A site built from small and nonpolar side chains offers a binder few charges to pair with, so recognition must draw on shape and on hydrogen bonds to exposed backbone. This was the problem posed by a patch of helices and cysteine-bearing loops on a 4Fe-4S binding domain protein from Bacillota.

Target sequence: MSLLSKRYAFLVHTDRCIACNACEIACKNFYQQEASVHWRKVYYMQEKDLPQPCRVSVSLACNHCDAPSCMKACPTSAYSKRDDGIVMHDQDRCIGCKLCMMACPYRVPCFDKTLGKVSKCEMCAERLDNGEAPICVKSCPVEALEIIDLSTPQNAAYRDTLPGLPPTDMTHPSTRFIEAKMGKQNWRETK

Starting minibinder, 65 residues: GLKRLVERLYRRMLRMYMYYVHYGPFNKKEKREFKRLIRKIIRLAKKDPDFDHMIRILRAVYRKV

Computed backbone of the complex, before any changes:
């Protein structure tokens, strides 16, 4: 029963990320993405209130939203949301209109110029269906990325945003974050 | 010219469509106005084959709304 009720989401530990880009590279290589296509990207966060120079980095991809604007915007019904929460895109239905790219507050969907179609992170659904972790999760050397089940109350209680991200009430993103106090110097220099 | 007019109207359509996506559905008056705009764009755009893909998009949006 509960296995059929899983509600998948990424959990992102901003306290662990070292900006090595292993997740981004693994995703590109595994799916043979065109050079300009990046489904997962590492970003640096600026913290004006920090007393000393530091960078907080975060790996972001599609948030597999509960009310996905991409799905609402698609005029050919190319998007669907699985019972486990994964938002899928059917390229056979895609006409390359880019309306989903305009509608997503996170600007997640990418346009593949070679195919003339949109693509985005699909949480490695085929891997998950075979009991394997998403390739970005597997590749992270510091375990900054996880897959969690939001049907578990403890998991649902994690933060759903970070400073600088769009308001969550437009699409209700599934991604959760563990934000250290960390924007902090715990990784600090020793000399 | 005609091309500039078609592109200007298409941008208006895009602004209205994003409103529909985020705040919709359209009420009855808004839906009529939006569909009328789409039909106007298609009539003008048919004159130039460079807009064939735009017309395909417009028809898909028309049916969805």
């Amino acid at each position: 029963m509960s296995l059929l009720s899983k509600r998948y989401a990424f959990l992102v530990h901003t306290d662990r990320c070292i900006a090595c880009n292993a997740c981004e590279i693994a995703c590109k290589n595994f799916y043979q993405q065109e050079a300009s296509v990046h489904w997962r990207k590492v970003y640096y966060m600026q913290e004006k209130d920090l007393p000393q120079p530091c960078r907080v980095s975060v790996s972001l991809a599609c948030n597999h939203c509960d009310a996905p604007s991409c799905m609402k915007a698609c005029p050919t019904s190319a998007y669907s949301k699985r019972d486990d929460g994964i938002v899928m895109h059917d390229q056979d239905r895609c006409i390359g209109c880019k309306l989903c790219m305009m509608a997503c507050p996170y600007r997640v969907p990418c346009f593949d110029k070679t195919l003339g179609k949109v693509s985005k992170c699909e949480m490695c659904a085929e891997r998950l269906d075979n009991g394997e972790a998403p390739i970005c999760v597997k590749s992270c050397p510091v375990e900054a990325l996880e897959i969690i089940d939001l049907s578990t109350p403890q998991n649902a209680a994690y933060r759903d945003t970070l400073p600088g991200l769009p308001p969550t009430d437009m699409t209700h993103p599934s991604t959760r974050f563990i934000e250290a106090k960390m924007g902090k110097q715990n990784w600090r220099e020793t000399k | 010219g005609l091309k500039r007019l078609v592109e200007r109207l298409y941008r208006r359509m895009l602004r209205m469509y994003m409103y529909y996506v985020h705040y919709g559905p359209f009420n009855k008056k808004e839906k009529r106005e939006f569909k009328r705009l789409i039909r106007k764009i298609i009539r003008l755009a048919k004159k130039d084959p460079d807009f064939d893909h735009m017309i395909r998009i417009l028809r898909a949006v028309y049916r969805k709304v």

Binder helix 1 lay against target S69, K72, A73, L99, M102, A103 and M170, while helix 3 met the loops around target P75 and I95. Each step edited the best binder so far, called the reference, and was compared with it. All structures and outcomes here are model predictions, untested by experiment.

## Step 1: K3R + R56E

Binder K3 in helix 1 had no steady target contact, and R56 in helix 3 rested against target I95. Predicted binding improved, and the variant became the reference. R3 stayed off the target and E56 still touched I95, so these contacts did not explain the gain, though altered charge may have contributed.

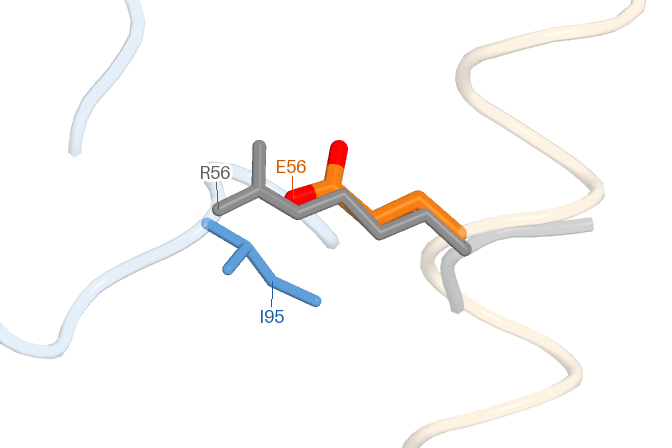
R56E beside target I95, with the old side chain gray, the new one orange and the target blue. Only one of the repeated predictions is pictured each time, with dashes for its possible hydrogen bonds; some don't hold up in repeat predictions, and the text doesn't count them.

## Step 2: V21A + I57Y

V21 in helix 1 touched target S69, K72 and A73, and I57 in helix 3 touched C97. Set against the reference, the variant was about equal in modelled binding and was not kept. A21 reached only A73, whereas Y57 spread over target I95, G96 and C97 and hydrogen-bonded to the G96 backbone. Binder H53 lost its bond to I95, and E56 its contact there, so gains and losses may have cancelled.

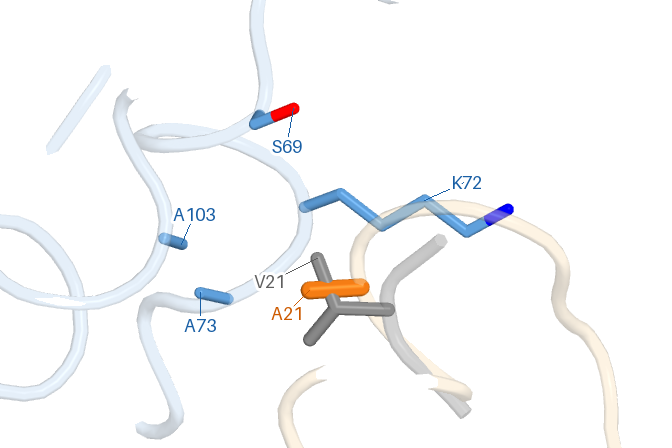
V21A with target S69, K72, A73 and A103.

## Step 3: V21I + E56R

These edits enlarged V21, which lay against target S69, K72 and A73, and restored arginine beside target I95. The predicted effect was unfavorable, and the reference stood. I21 lost S69, R56 kept I95, and binder K64 lost its hydrogen bond to the target C74 backbone. Either a poorer fit of isoleucine or the reversed charge could have been responsible.

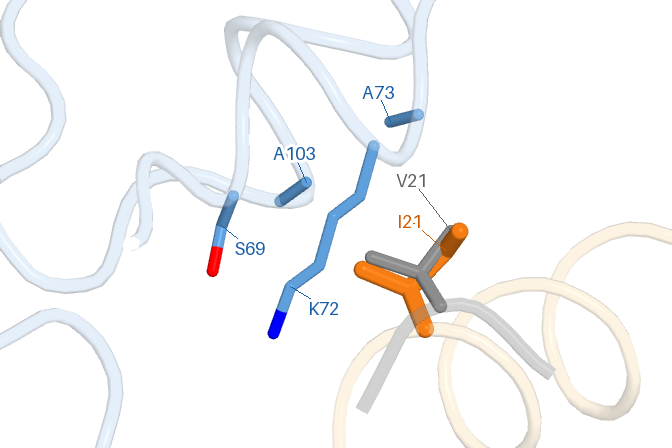
V21I with target S69, K72, A73 and A103.

## Step 4: H22N + A60W

H22 in helix 1 touched target A103 and M170 and hydrogen-bonded to the A103 backbone; A60 in helix 3 sat against P75. The variant was predicted to be on par with the reference, which was retained. N22 kept only M170, while W60 covered target P75, T76 and I95. The broad indole ring may have offset the lost bond.

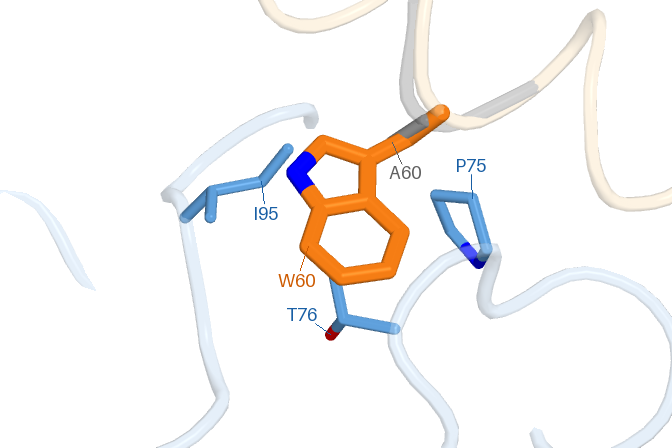
A60W with target P75, T76 and I95.

## Step 5: V61R + K64E

In helix 3, V61 touched target P75, while K64 lay along C74 and P75 and hydrogen-bonded to the backbone of K72 and C74. Computed binding deteriorated sharply, and both edits were dropped. The binder could not be placed reliably. Glutamate cannot donate hydrogen bonds to backbone carbonyls as lysine does, and arginine may have suited the nonpolar proline ring poorly.

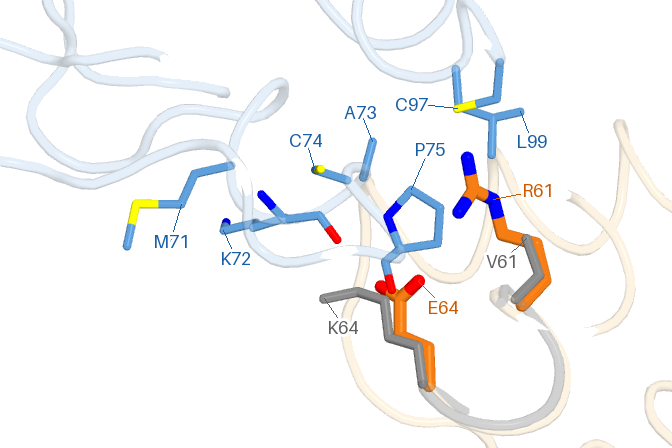
V61R + K64E laid onto the earlier design's pose, near target K72, C74 and P75.

## Step 6: M18I + H22N

M18 in helix 1 touched target M102 and A103, and H22 met M170 and bonded to the A103 backbone. The variant's modelled binding was far inferior, and the reference stayed. I18 kept both partners; N22 touched M170 and bonded to target S69 instead of A103. Since H22N had been tolerated alongside A60W, suspicion fell on the stiffer, β-branched isoleucine, although neither edit was isolated.

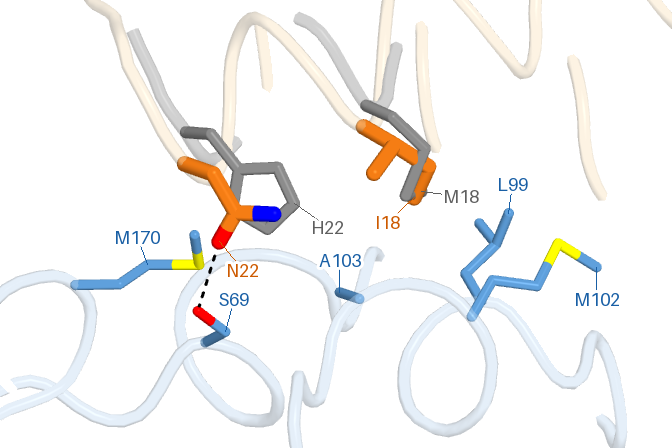
M18I + H22N with target S69, M102, A103 and M170.

## Step 7: I57R + V61M

I57 and V61, a turn apart on helix 3, touched target C97 and P75 respectively. The prediction was strongly unfavorable, and the pair was discarded. No dependable arrangement of the complex emerged. Burying a charge near C97, or crowding P75 with a longer side chain, could have disrupted the fit.

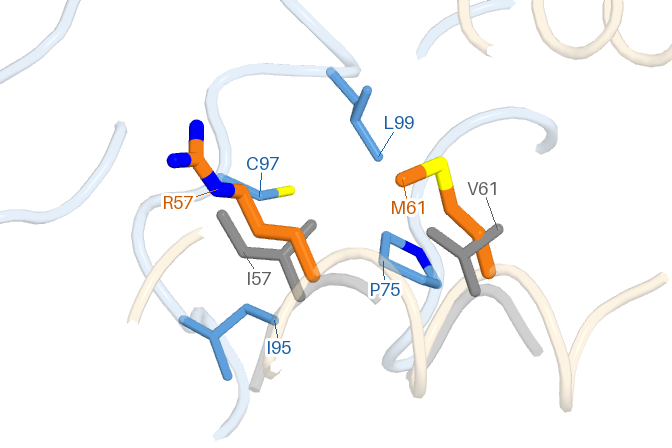
I57R + V61M with target P75, I95, C97 and L99.

## Step 8: M18W + A60I

Larger residues replaced M18, against target M102 and A103, and A60, against P75. The variant was expected to bind much more poorly and was set aside. W18 exchanged A103 for M170, and I60 added T76, but binder L14, E56 and V61 lost their target contacts. Position 60 had accommodated tryptophan, so bulk at 18 or branching at 60 seemed likelier causes than size at 60.

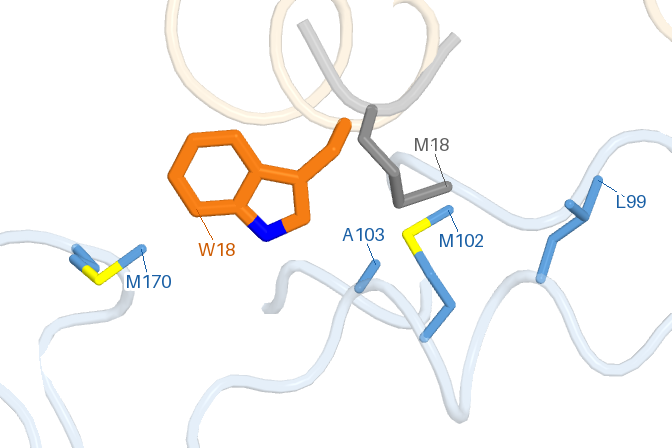
M18W with target L99, M102, A103 and M170.

## Step 9: R11M + L14Q

In helix 1, R11 made no lasting target contact, and L14 leaned on target M102. Predicted binding improved, and both edits entered the reference. M11 remained off the target, and Q14 still met M102. Glutamine may suit a partly exposed position, packing with its methylenes while its amide stays hydrated, but removing the charge at 11 could also have mattered.

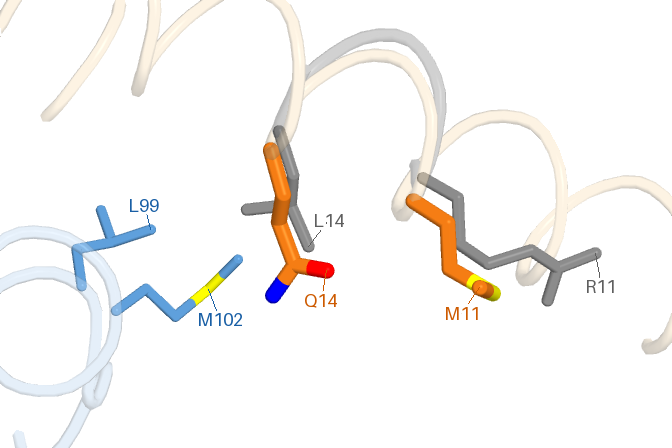
R11M + L14Q with target L99 and M102.

## Step 10: H53F + I57L

H53 in helix 3 hydrogen-bonded to the target I95 backbone, and I57 touched C97. Against the new reference, computed binding was far inferior, and neither edit was kept. F53 and L57 each lay against I95 and C97, but the phenyl ring could not form the hydrogen bond. Extra nonpolar contact apparently failed to make up for that loss or for the changed shape at 57.

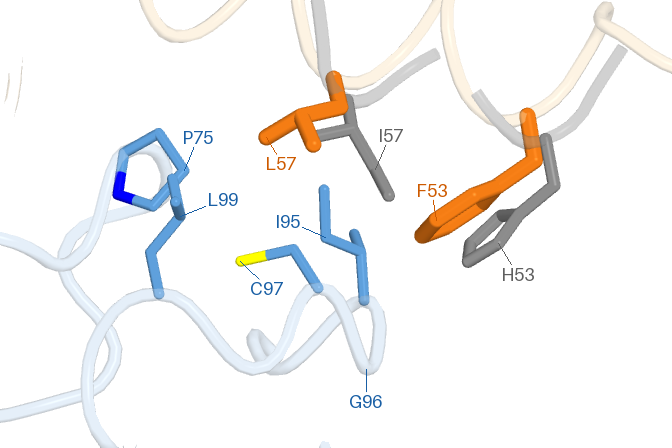
H53F + I57L with target I95, G96 and C97.

## Step 11: M18A + E56P

M18 now spanned target L99, M102 and A103, while E56 touched I95. The modelled effect was highly unfavorable, leaving the reference unchanged. The new contacts could not be assigned with confidence. Alanine probably left a gap in the nonpolar interface, and proline, lacking a backbone NH, may have distorted helix 3.

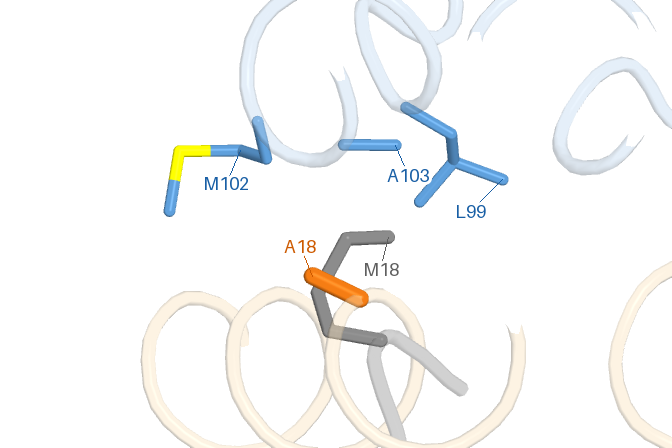
M18A with target L99, M102 and A103.

## Step 12: M18L + H22Y

M18 covered target L99, M102 and A103, and H22 met A103 and M170. The variant was predicted to be a much poorer binder and was not adopted. L18 lost L99, while Y22 kept M170 and the A103 backbone bond, shifted its packing from A103 to target S69, and bonded to that serine. Leucine's shorter reach or tyrosine's bulk may have outweighed the added bond.

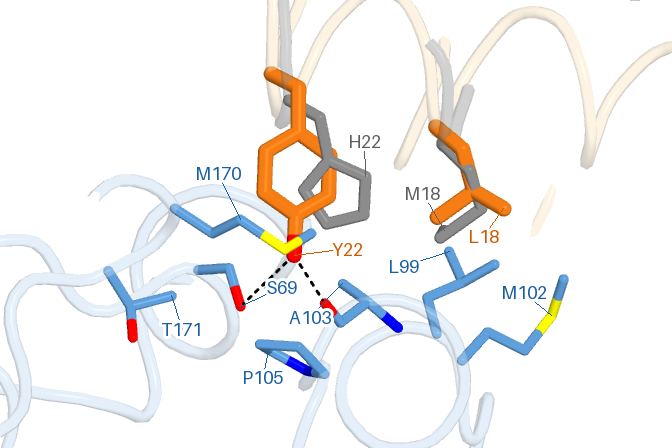
M18L + H22Y with target S69, L99, M102, A103 and M170.

## Step 13: G1S + E33A

Neither G1, at the binder's N-terminus, nor E33, in helix 2, touched the target consistently. Computed binding improved, and this variant became the reference. S1 and A33 had no steady partners either, so contacts offered no explanation. Alanine's preference for helices might have stabilized the fold.

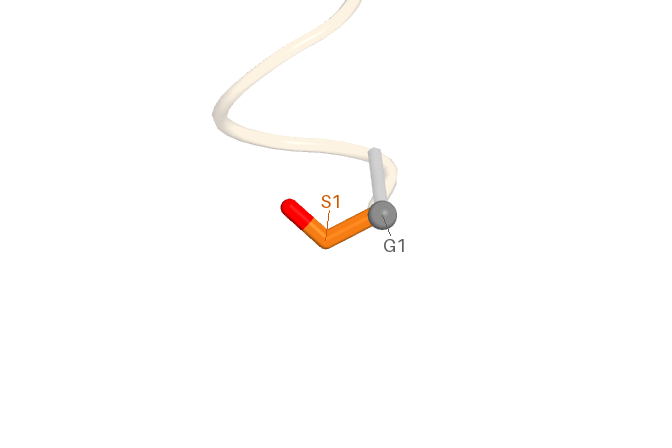
G1S, with no target residue close enough to be drawn.

## Step 14: Q14L + E56S

Q14 rested on target M102 and E56 on target I95. Compared with the reference, the variant was far inferior in predicted binding and was dropped. L14 kept M102, but S56 no longer held I95; binder M18 lost target L99, while K64 gained P75. Serine may have been too short, and the return to leucine may have undone part of the gain from step 9.

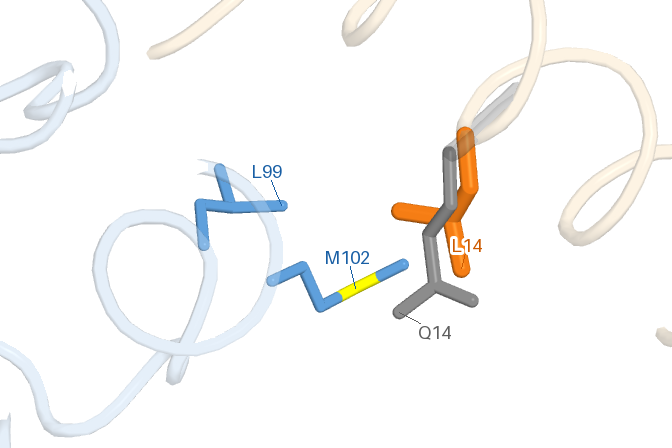
Q14L with target L99 and M102.

## Step 15: M18R + H53Y

M18 lay across target L99, M102 and A103, and H53 both touched I95 and bonded to its backbone. The computed effect was strongly unfavorable, and the reference held. R18 retained only M102, adding a bond to its backbone, and Y53 bonded to the backbone of target I95, G96 and C97. Binder H22 gained S69, but V61 lost P75. The new polar bonds probably could not repay the lost nonpolar packing.

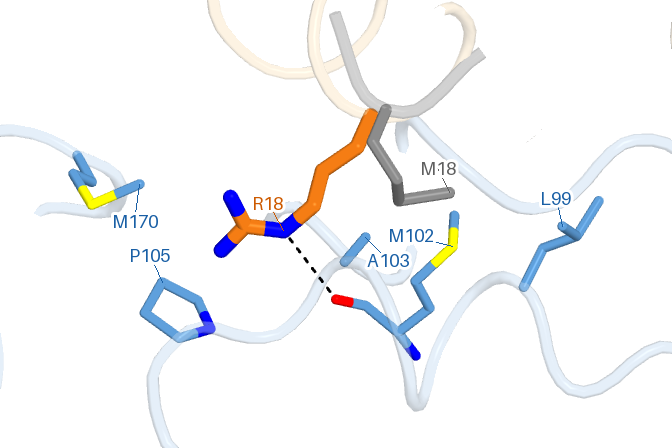
M18R with target L99, M102 and A103.

## Step 16: M18K + V21R

Positive charges replaced M18, facing target L99, M102 and A103, and V21, facing S69, K72 and A73. Much poorer binding was predicted, and the edits were rejected. The binder's placement was uncertain. Lysine would be costly to bury on a nonpolar patch, and target K72 may have repelled R21.

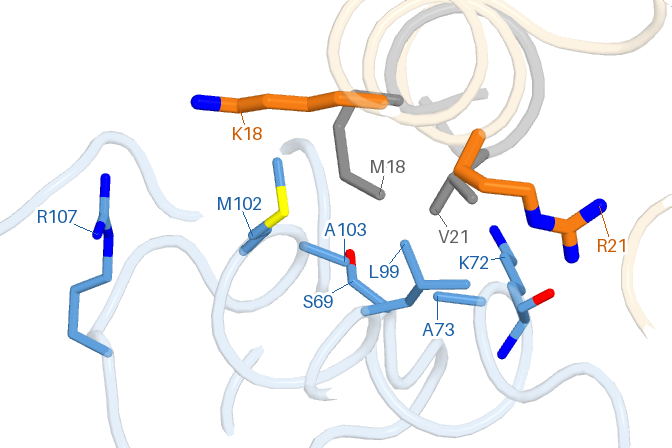
M18K + V21R with target S69, K72, A73, L99, M102 and A103.

## The resulting design

The best design carried G1S + K3R + R11M + L14Q + E33A + R56E. It had a confidently modelled interface and was predicted to bind far better than the start.

Final sequence: SLRRLVERLYMRMQRMYMYYVHYGPFNKKEKRAFKRLIRKIIRLAKKDPDFDHMIEILRAVYRKV

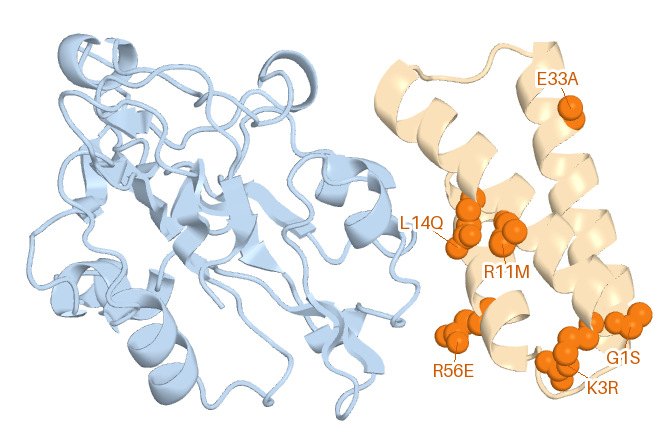
The final complex, with the target pale blue, the binder pale orange and side chains that differ from the start as orange spheres.

On binder helix 1, the predictions favored a flexible, nonpolar methionine at 18, lying across target L99, M102 and A103. Every variant that replaced it fared far worse, although each carried a second edit. Around it, compact V21 fitted beside target A73, while H22 and the unedited Y17 bonded to the backbone of target A103 and A73 respectively.

On helix 3, they favored hydrogen-bonding H53 and K64 at the target backbone, flanking nonpolar I57, A60 and V61 against target C97 and P75. Polar side chains long enough to pack, Q14 on target M102 and E56 on target I95, accompanied gains, as did edits away from the interface. The predictions argued against charges at binder positions 18, 21, 57 and 61, an acid at 64, proline within helix 3, and trading close nonpolar fit for extra hydrogen bonds.